Researcher: The target is a ParB N-terminal domain-containing protein from Actinomadura. The site spans strands, helices and loops, and the binder is a nanobody.

Target: MRKAPIDTSQFIRLFLGRHVRAQLSPDLLGDPERGVEERFSTSRDVLGDLLTVWYATASGHQTEWNHPEAVTHTVRQASDVLKRWDRERRDTLDRLVRCFRAQDEPVQLVLPALALDDGRALILDGTHRAVAAYHAGVPVTALVYALRAPLSARMLPDLTHHLPRPGTPGGTL

Starting nanobody: DVQLQESGGGLVQAGGSLRLSCAASGSLSDYSVKGWWRQAPGKEREFVARIERDGTTFLADSVKGRFTISIDSAENTLALQMNRLKPEDTAVYYCFAGLFRAYWGQGTQVTVSS

Structure prediction before any mutation:
Amino acid sequence: MRKAPIDTSQFIRLFLGRHVRAQLSPDLLGDPERGVEERFSTSRDVLGDLLTVWYATASGHQTEWNHPEAVTHTVRQASDVLKRWDRERRDTLDRLVRCFRAQDEPVQLVLPALALDDGRALILDGTHRAVAAYHAGVPVTALVYALRAPLSARMLPDLTHHLPRPGTPGGTL
Amino acid sequence: DVQLQESGGGLVQAGGSLRLSCAASGSLSDYSVKGWWRQAPGKEREFVARIERDGTTFLADSVKGRFTISIDSAENTLALQMNRLKPEDTAVYYCFAGLFRAYWGQGTQVTVSS
């Protein structure tokens, strides 16, 4: 059921392909002792707290990481505004929700993520499945592989949107 | 949700020491990372130090050799020992704890006079 721990090289090989924007070349990975933290949960609240690479403007229109005023979303927040995503994203989510509600077994998610300096996790892939599973309200087993590497805009420019905000509880939308 | 409360801030002369404490309403061992950030007037907020669940610590370059972060499991408190303080260490210091979400204290003022 639970997978054996993986190292940074396995993380890169298993999760990073041409559809993941993160730049995880050896020169950016830094100290190998940082490694990958395995985070397991069956909690809906935990799934809902994961950060995504899905963005909207302040007025709620879908946008991308490079918008100067991009607003971040957790899985929960992305589910709360499900009808505001574009047609392609909504159609994918709707199909996944129907699939997940029809199956007898808990939905199993394996999510590559970056471990942020304040402990939050920003998922790099699997966002449609994570949001759909949360939205479906079905039992979920989430295995999050949180990569602990030096964080930089070269690695992922999205990180500028996910900076900690001390003095504001939670630091979310 | 965990609630965090800092204490131990104050006024100190350059070269002096202070020890900040952060009390938590729930077990700090439940969090992947705990630490301190700071913000000086007119400046961007700045990472200071963190300690991870496995005991690994990280300190900002500006405080290495001068600051030490620790956890007292019996008291369920996070501490920041600050030695050889400089005027540029003047800031509001915030305690945080994180796992999936980050939780922050209200901050404690540290002022280092010349």

Modeller: Every structure and binding effect here is a computed estimate, not a measurement. Numbering runs sequentially along each chain, without an antibody scheme. Each mutant is built on and compared with the best design so far.

Researcher: Any binding penalty from p.Asp54Leu/p.Phe96Ile?

Modeller: Yes, a large predicted penalty. In CDR2, Asp54 forms a salt bridge with target Arg148, which leucine cannot do. In CDR3, Phe96 rests against target Asp118. The mutant has no reliable pose, and either substitution could be responsible.

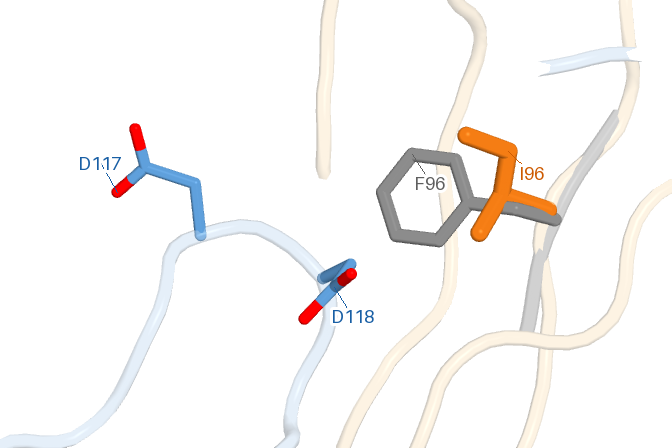
Substitution p.Phe96Ile overlaid on the earlier pose, with the old side chain gray, the new orange, and target Asp117 and Asp118 blue. Here and below, any dashes link polar atoms that lie close in one sampled model; some don't hold up in repeat predictions, and the text doesn't count them.

Researcher: Does p.Asp54Ser/p.Phe58Asp make a better or a worse binder?

Modeller: A worse one, by prediction. Serine also lacks the charge to pair with target Arg148, and CDR2 loses the Phe58 ring lying against target Arg34. The new contacts are uncertain, but both mutants so far suggest Asp54's charge is useful.

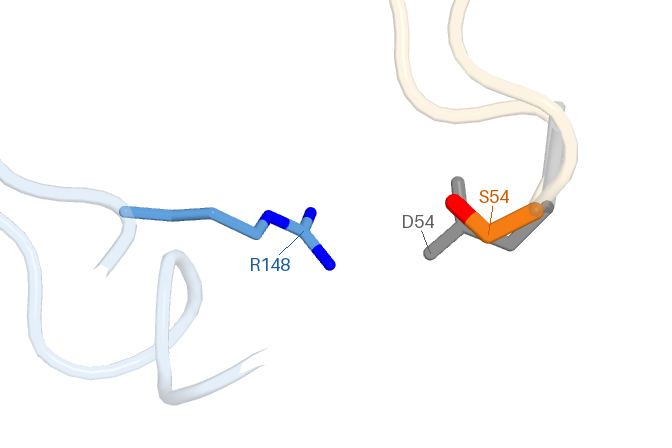
Substitution p.Asp54Ser overlaid on the earlier pose, beside target Arg148.

Researcher: Does p.Ser32Gln/p.Phe58Gln favour or disfavour binding?

Modeller: It strongly disfavours predicted binding. Ser32 in CDR1 hydrogen-bonds to target Glu37 and Arg39, and glutamine may be too long to do likewise. The ring against target Arg34 also goes, and no dependable pose emerges to distinguish the effects.

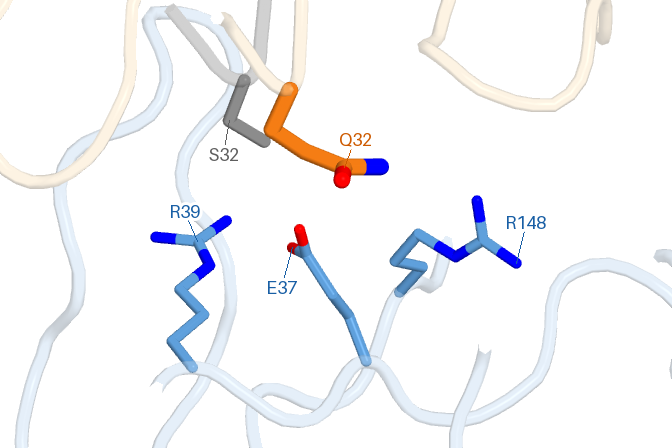
Substitution p.Ser32Gln with target Glu37, Arg39 and Arg148.

Researcher: After p.Val33Met/p.Thr56Tyr, how well does the nanobody bind?

Modeller: Better than before, the predictions say, making this the best design so far. Val33 in CDR1 touches target Asp118 and Gly119, and methionine also reaches Leu116 and Asp117. Thr56 in CDR2 has no consistent partner, whereas tyrosine lies against target Arg34. Aromatic rings suit arginine's flat, charged end, although either substitution could supply the gain.

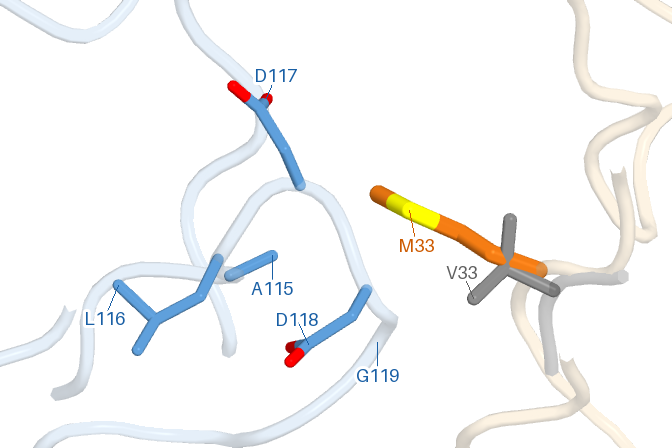
Substitution p.Val33Met beside target Ala115 through Gly119.

Researcher: Does p.Leu99Tyr/p.Phe100Leu give the target a stronger partner?

Modeller: Yes, a stronger predicted partner, and both CDR3 substitutions carry forward. Tyr99 keeps leucine's packing and backbone hydrogen bond with target Arg39, adding contact with target Phe40 and a hydrogen bond to its backbone. Leu100 occupies the same largely hydrophobic patch as phenylalanine, target Arg39, Val46, Leu50 and Val144, and gains a backbone hydrogen bond with target Ala121.

The pose also shifts: binder Arg101 reaches target Val46, while framework Arg45 and Tyr94 release target Pro164 and Pro166, respectively. The added hydrogen bonds may outweigh those losses.

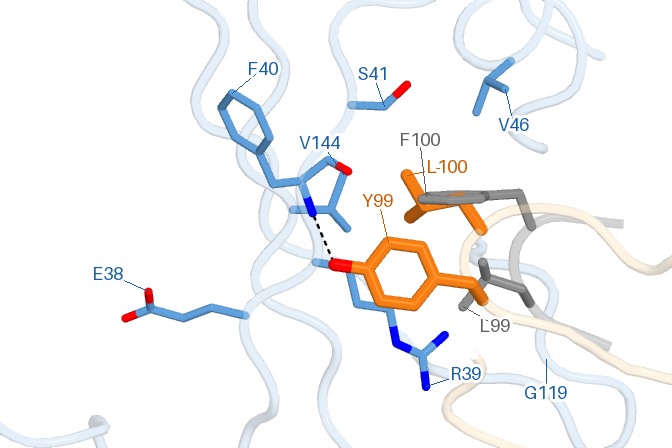
Substitutions p.Leu99Tyr/p.Phe100Leu with target Arg39, Phe40, Val46 and Val144.

Researcher: Is complex formation favoured or disfavoured by p.Met33Val/p.Phe58Asp?

Modeller: Favoured in the model, so this becomes the best design so far. Restored Val33 keeps target Gly119 but loses Leu116 and Asp117, and Asp58 gives up phenylalanine's contact with target Arg34 without finding another. These losses do not explain the gain. A shift in pose might, since framework Arg45 regains its packing and hydrogen bond with target Pro164, though it also approaches the like-charged target Arg165.

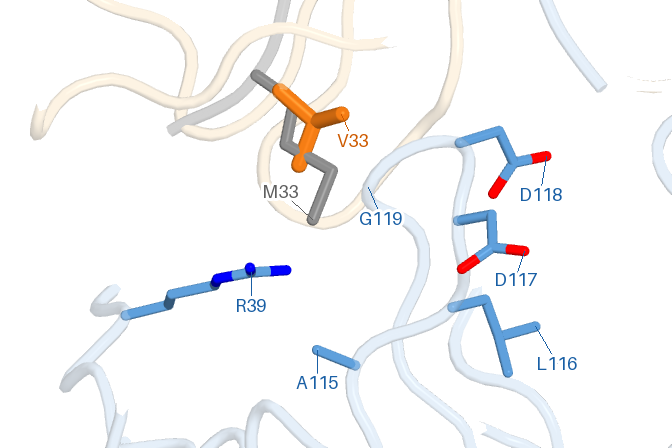
Substitution p.Met33Val with target Arg39 and Ala115 through Gly119.

Researcher: Any binding penalty from p.Val33Asn/p.Arg101His?

Modeller: Yes, a heavy one is predicted. Arg101 in CDR3 lies along a target helix, touching Val46, hydrogen-bonding to the Asp45 backbone and pairing with Asp49. Histidine is shorter and mostly neutral, so probably cannot replace it. Asparagine also puts a polar group where valine meets target Gly119. The mutant's placement is unresolved.

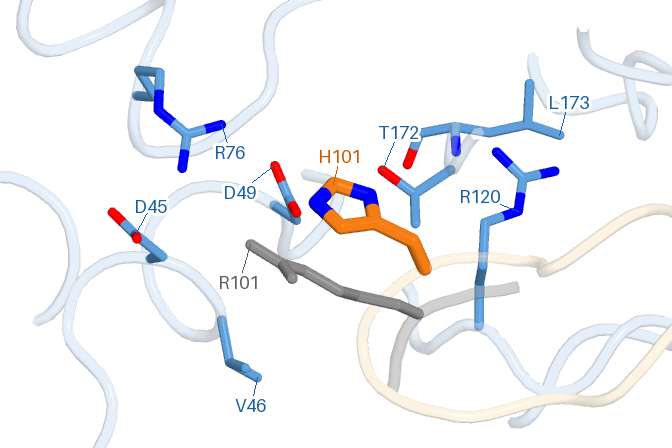
Substitution p.Arg101His overlaid on the earlier pose, with target Asp45, Val46, Asp49 and Arg76.

Researcher: Is the binder better or worse with p.Arg50Trp/p.Tyr99Gln?

Modeller: Much worse, as modelled. Tryptophan removes a CDR2 positive charge near target Arg34, but also the salt bridge to target Asp117. Glutamine removes the ring lying against target Arg39. Without a trustworthy pose, either loss is a plausible cause.

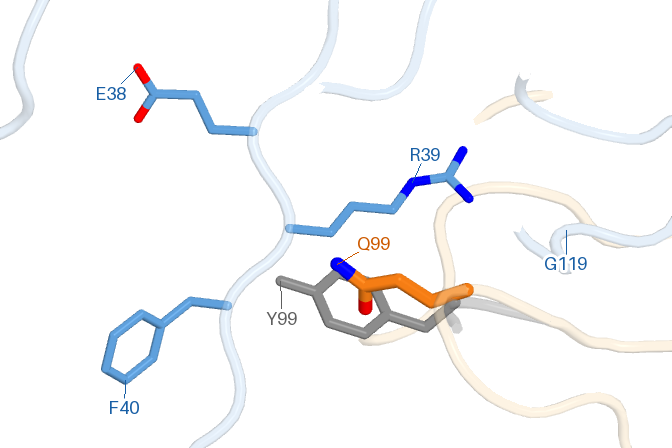
Substitution p.Tyr99Gln overlaid on the earlier pose, with target Glu38, Arg39 and Phe40.

Researcher: Comment on whether p.Gly98Ala/p.Tyr99Leu favours or disfavours binding.

Modeller: It is predicted to disfavour binding sharply. Gly98 in CDR3 only grazes target Asp118 and Gly119, but a methyl group might crowd them or restrict the binder's loop. Leucine lacks the hydroxyl that presumably bonds to the target Phe40 backbone. No pose is firm enough to check this.

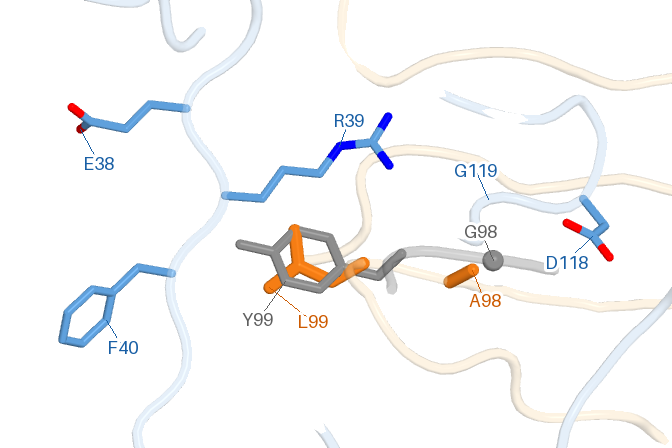
Substitutions p.Gly98Ala/p.Tyr99Leu with target Arg39, Phe40, Asp118 and Gly119.

Researcher: How well does it bind after p.Glu52Tyr/p.Tyr99Leu?

Modeller: Far less well, by prediction. Glu52 in CDR2 forms salt bridges with target Arg34 and Arg148, whereas tyrosine merely rests against Arg148. Leu99 still touches target Arg39 but loses both hydrogen bonds, and binder Arg53 loses its salt bridge to target Glu37. New contacts, including binder Tyr56 with target Asp31, apparently cannot compensate.

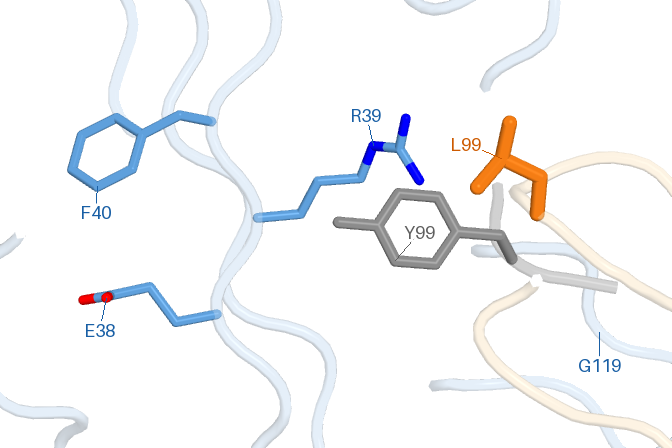
Substitution p.Tyr99Leu with target Glu38, Arg39 and Phe40.

Researcher: Does the target get a stronger partner with p.Glu52Tyr/p.Leu100Phe?

Modeller: No, a weaker one is expected. Tyr52 again trades two salt bridges for packing against target Arg148. Phe100 keeps leucine's contacts and adds target Ser41, while binder Val33 and Arg45 lose their packing with target Gly119 and Pro164, respectively. The missing charge is a likely cause, though it is not isolated.

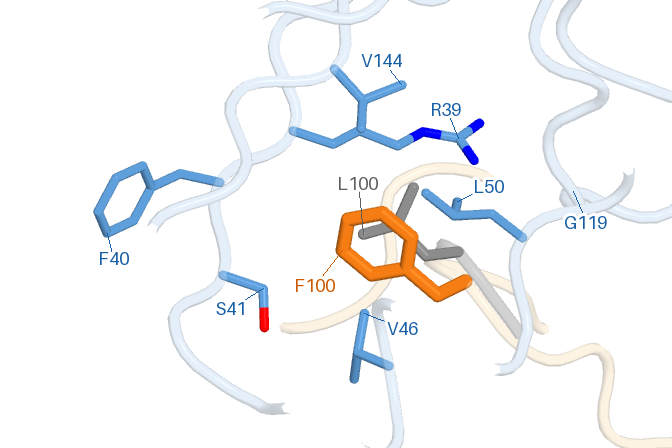
Substitution p.Leu100Phe with target Ser41, Val46, Leu50 and Val144.

Researcher: Does p.Gly98Ala/p.Leu100Phe favour or disfavour complex formation?

Modeller: Formation is strongly disfavoured in the model. Both substitutions add bulk, one beside target Asp118 and Gly119, the other where Leu100 meets the hydrophobic patch. The new contacts are unclear, but phenylalanine fits that patch in other designs, so suspicion leans toward alanine.

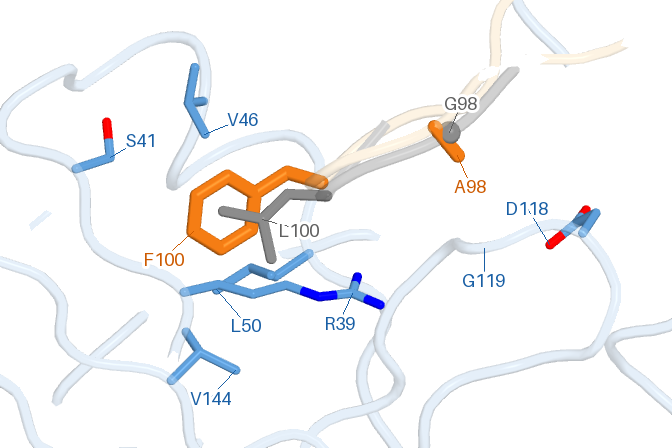
Substitutions p.Gly98Ala/p.Leu100Phe with target Val46, Leu50, Asp118 and Gly119.

Researcher: Does p.Ser32Met/p.Tyr56Asn carry a binding penalty?

Modeller: Yes, a large computed one. Methionine touches target Glu37 and Arg39 without serine's hydrogen bonds, and Asn56 only brushes target Arg34, where tyrosine packs. The salt bridge from binder Arg53 to target Glu37 also disappears. Both positions seem to lose chemistry suited to their charged neighbours.

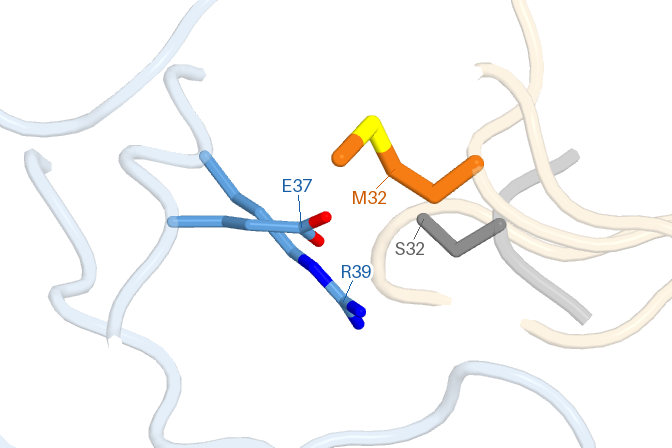
Substitution p.Ser32Met with target Glu37 and Arg39.

Researcher: Does p.Tyr56Glu/p.Gly98Glu yield a better or a worse binder?

Modeller: A far worse one, as predicted. Glu56 could in principle pair with target Arg34, but it sacrifices the ring's packing. Glu98 brings bulk and negative charge near target Asp118. Repulsion is plausible, though the mutant cannot be placed reliably.

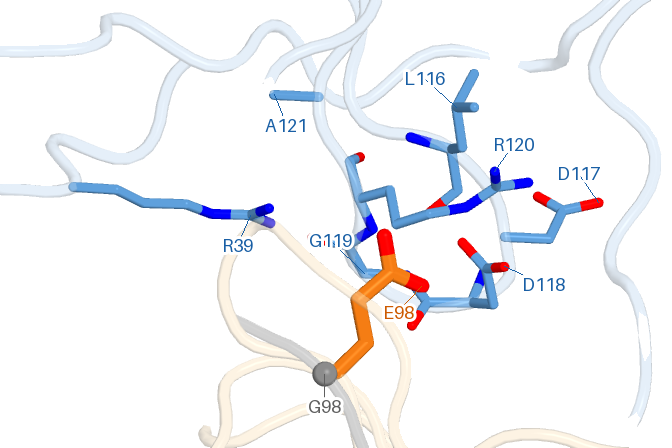
Substitution p.Gly98Glu overlaid on the earlier pose, with target Arg39 and Leu116 through Ala121.

Researcher: Is binding favoured or disfavoured by p.Ser32Arg/p.Gly98Thr?

Modeller: Heavily disfavoured, according to the prediction. Arginine replaces a small hydrogen-bonding partner of target Glu37 and Arg39, and might repel the latter. Threonine adds a branched side chain near target Asp118 and Gly119. With no settled pose, crowding remains an inference.

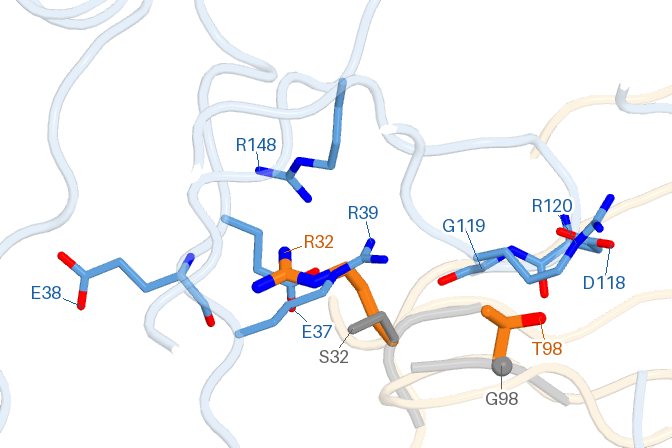
Substitutions p.Ser32Arg/p.Gly98Thr overlaid on the earlier pose, with target Glu37, Arg39, Asp118 and Gly119.

Researcher: Which design is best overall?

Modeller: The one carrying p.Thr56Tyr/p.Phe58Asp/p.Leu99Tyr/p.Phe100Leu. It is predicted to be far better than the start, with moderate confidence in its interface.

Final nanobody: DVQLQESGGGLVQAGGSLRLSCAASGSLSDYSVKGWWRQAPGKEREFVARIERDGYTDLADSVKGRFTISIDSAENTLALQMNRLKPEDTAVYYCFAGYLRAYWGQGTQVTVSS

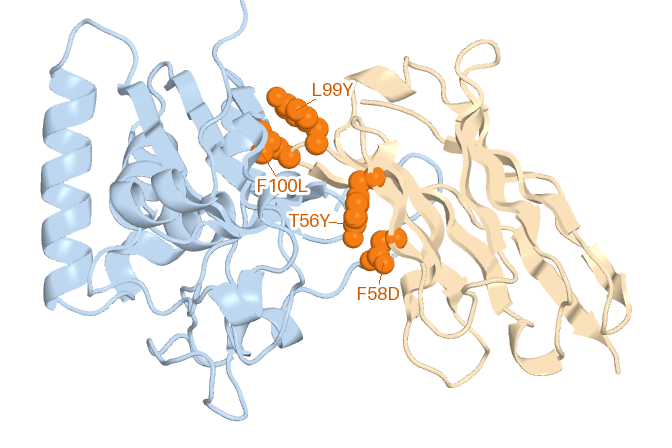
The final complex, with the target pale blue, the binder pale orange and side chains differing from the start as orange spheres.

Researcher: What does this target want from a binder?

Modeller: The predictions favour complementary charges: binder Glu52 and Asp54 facing target Arg148, with Glu52 also reaching Arg34, and binder Arg50, Arg53 and Arg101 facing target Asp117, Glu37 and Asp49, respectively. They favour an aromatic residue at 56 against target Arg34, tyrosine at 99 along target Arg39 and Phe40, and leucine at 100 on the hydrophobic patch. Framework Trp37, Arg45, Tyr94 and Trp104 cover the target's proline-rich loop.

Because the substitutions come in pairs, individual roles are inferred. Still, the predictions favour keeping a small hydrogen-bonding serine at 32 and glycine at 98. They argue against enlarging either, or trading salt bridges for neutral bulk.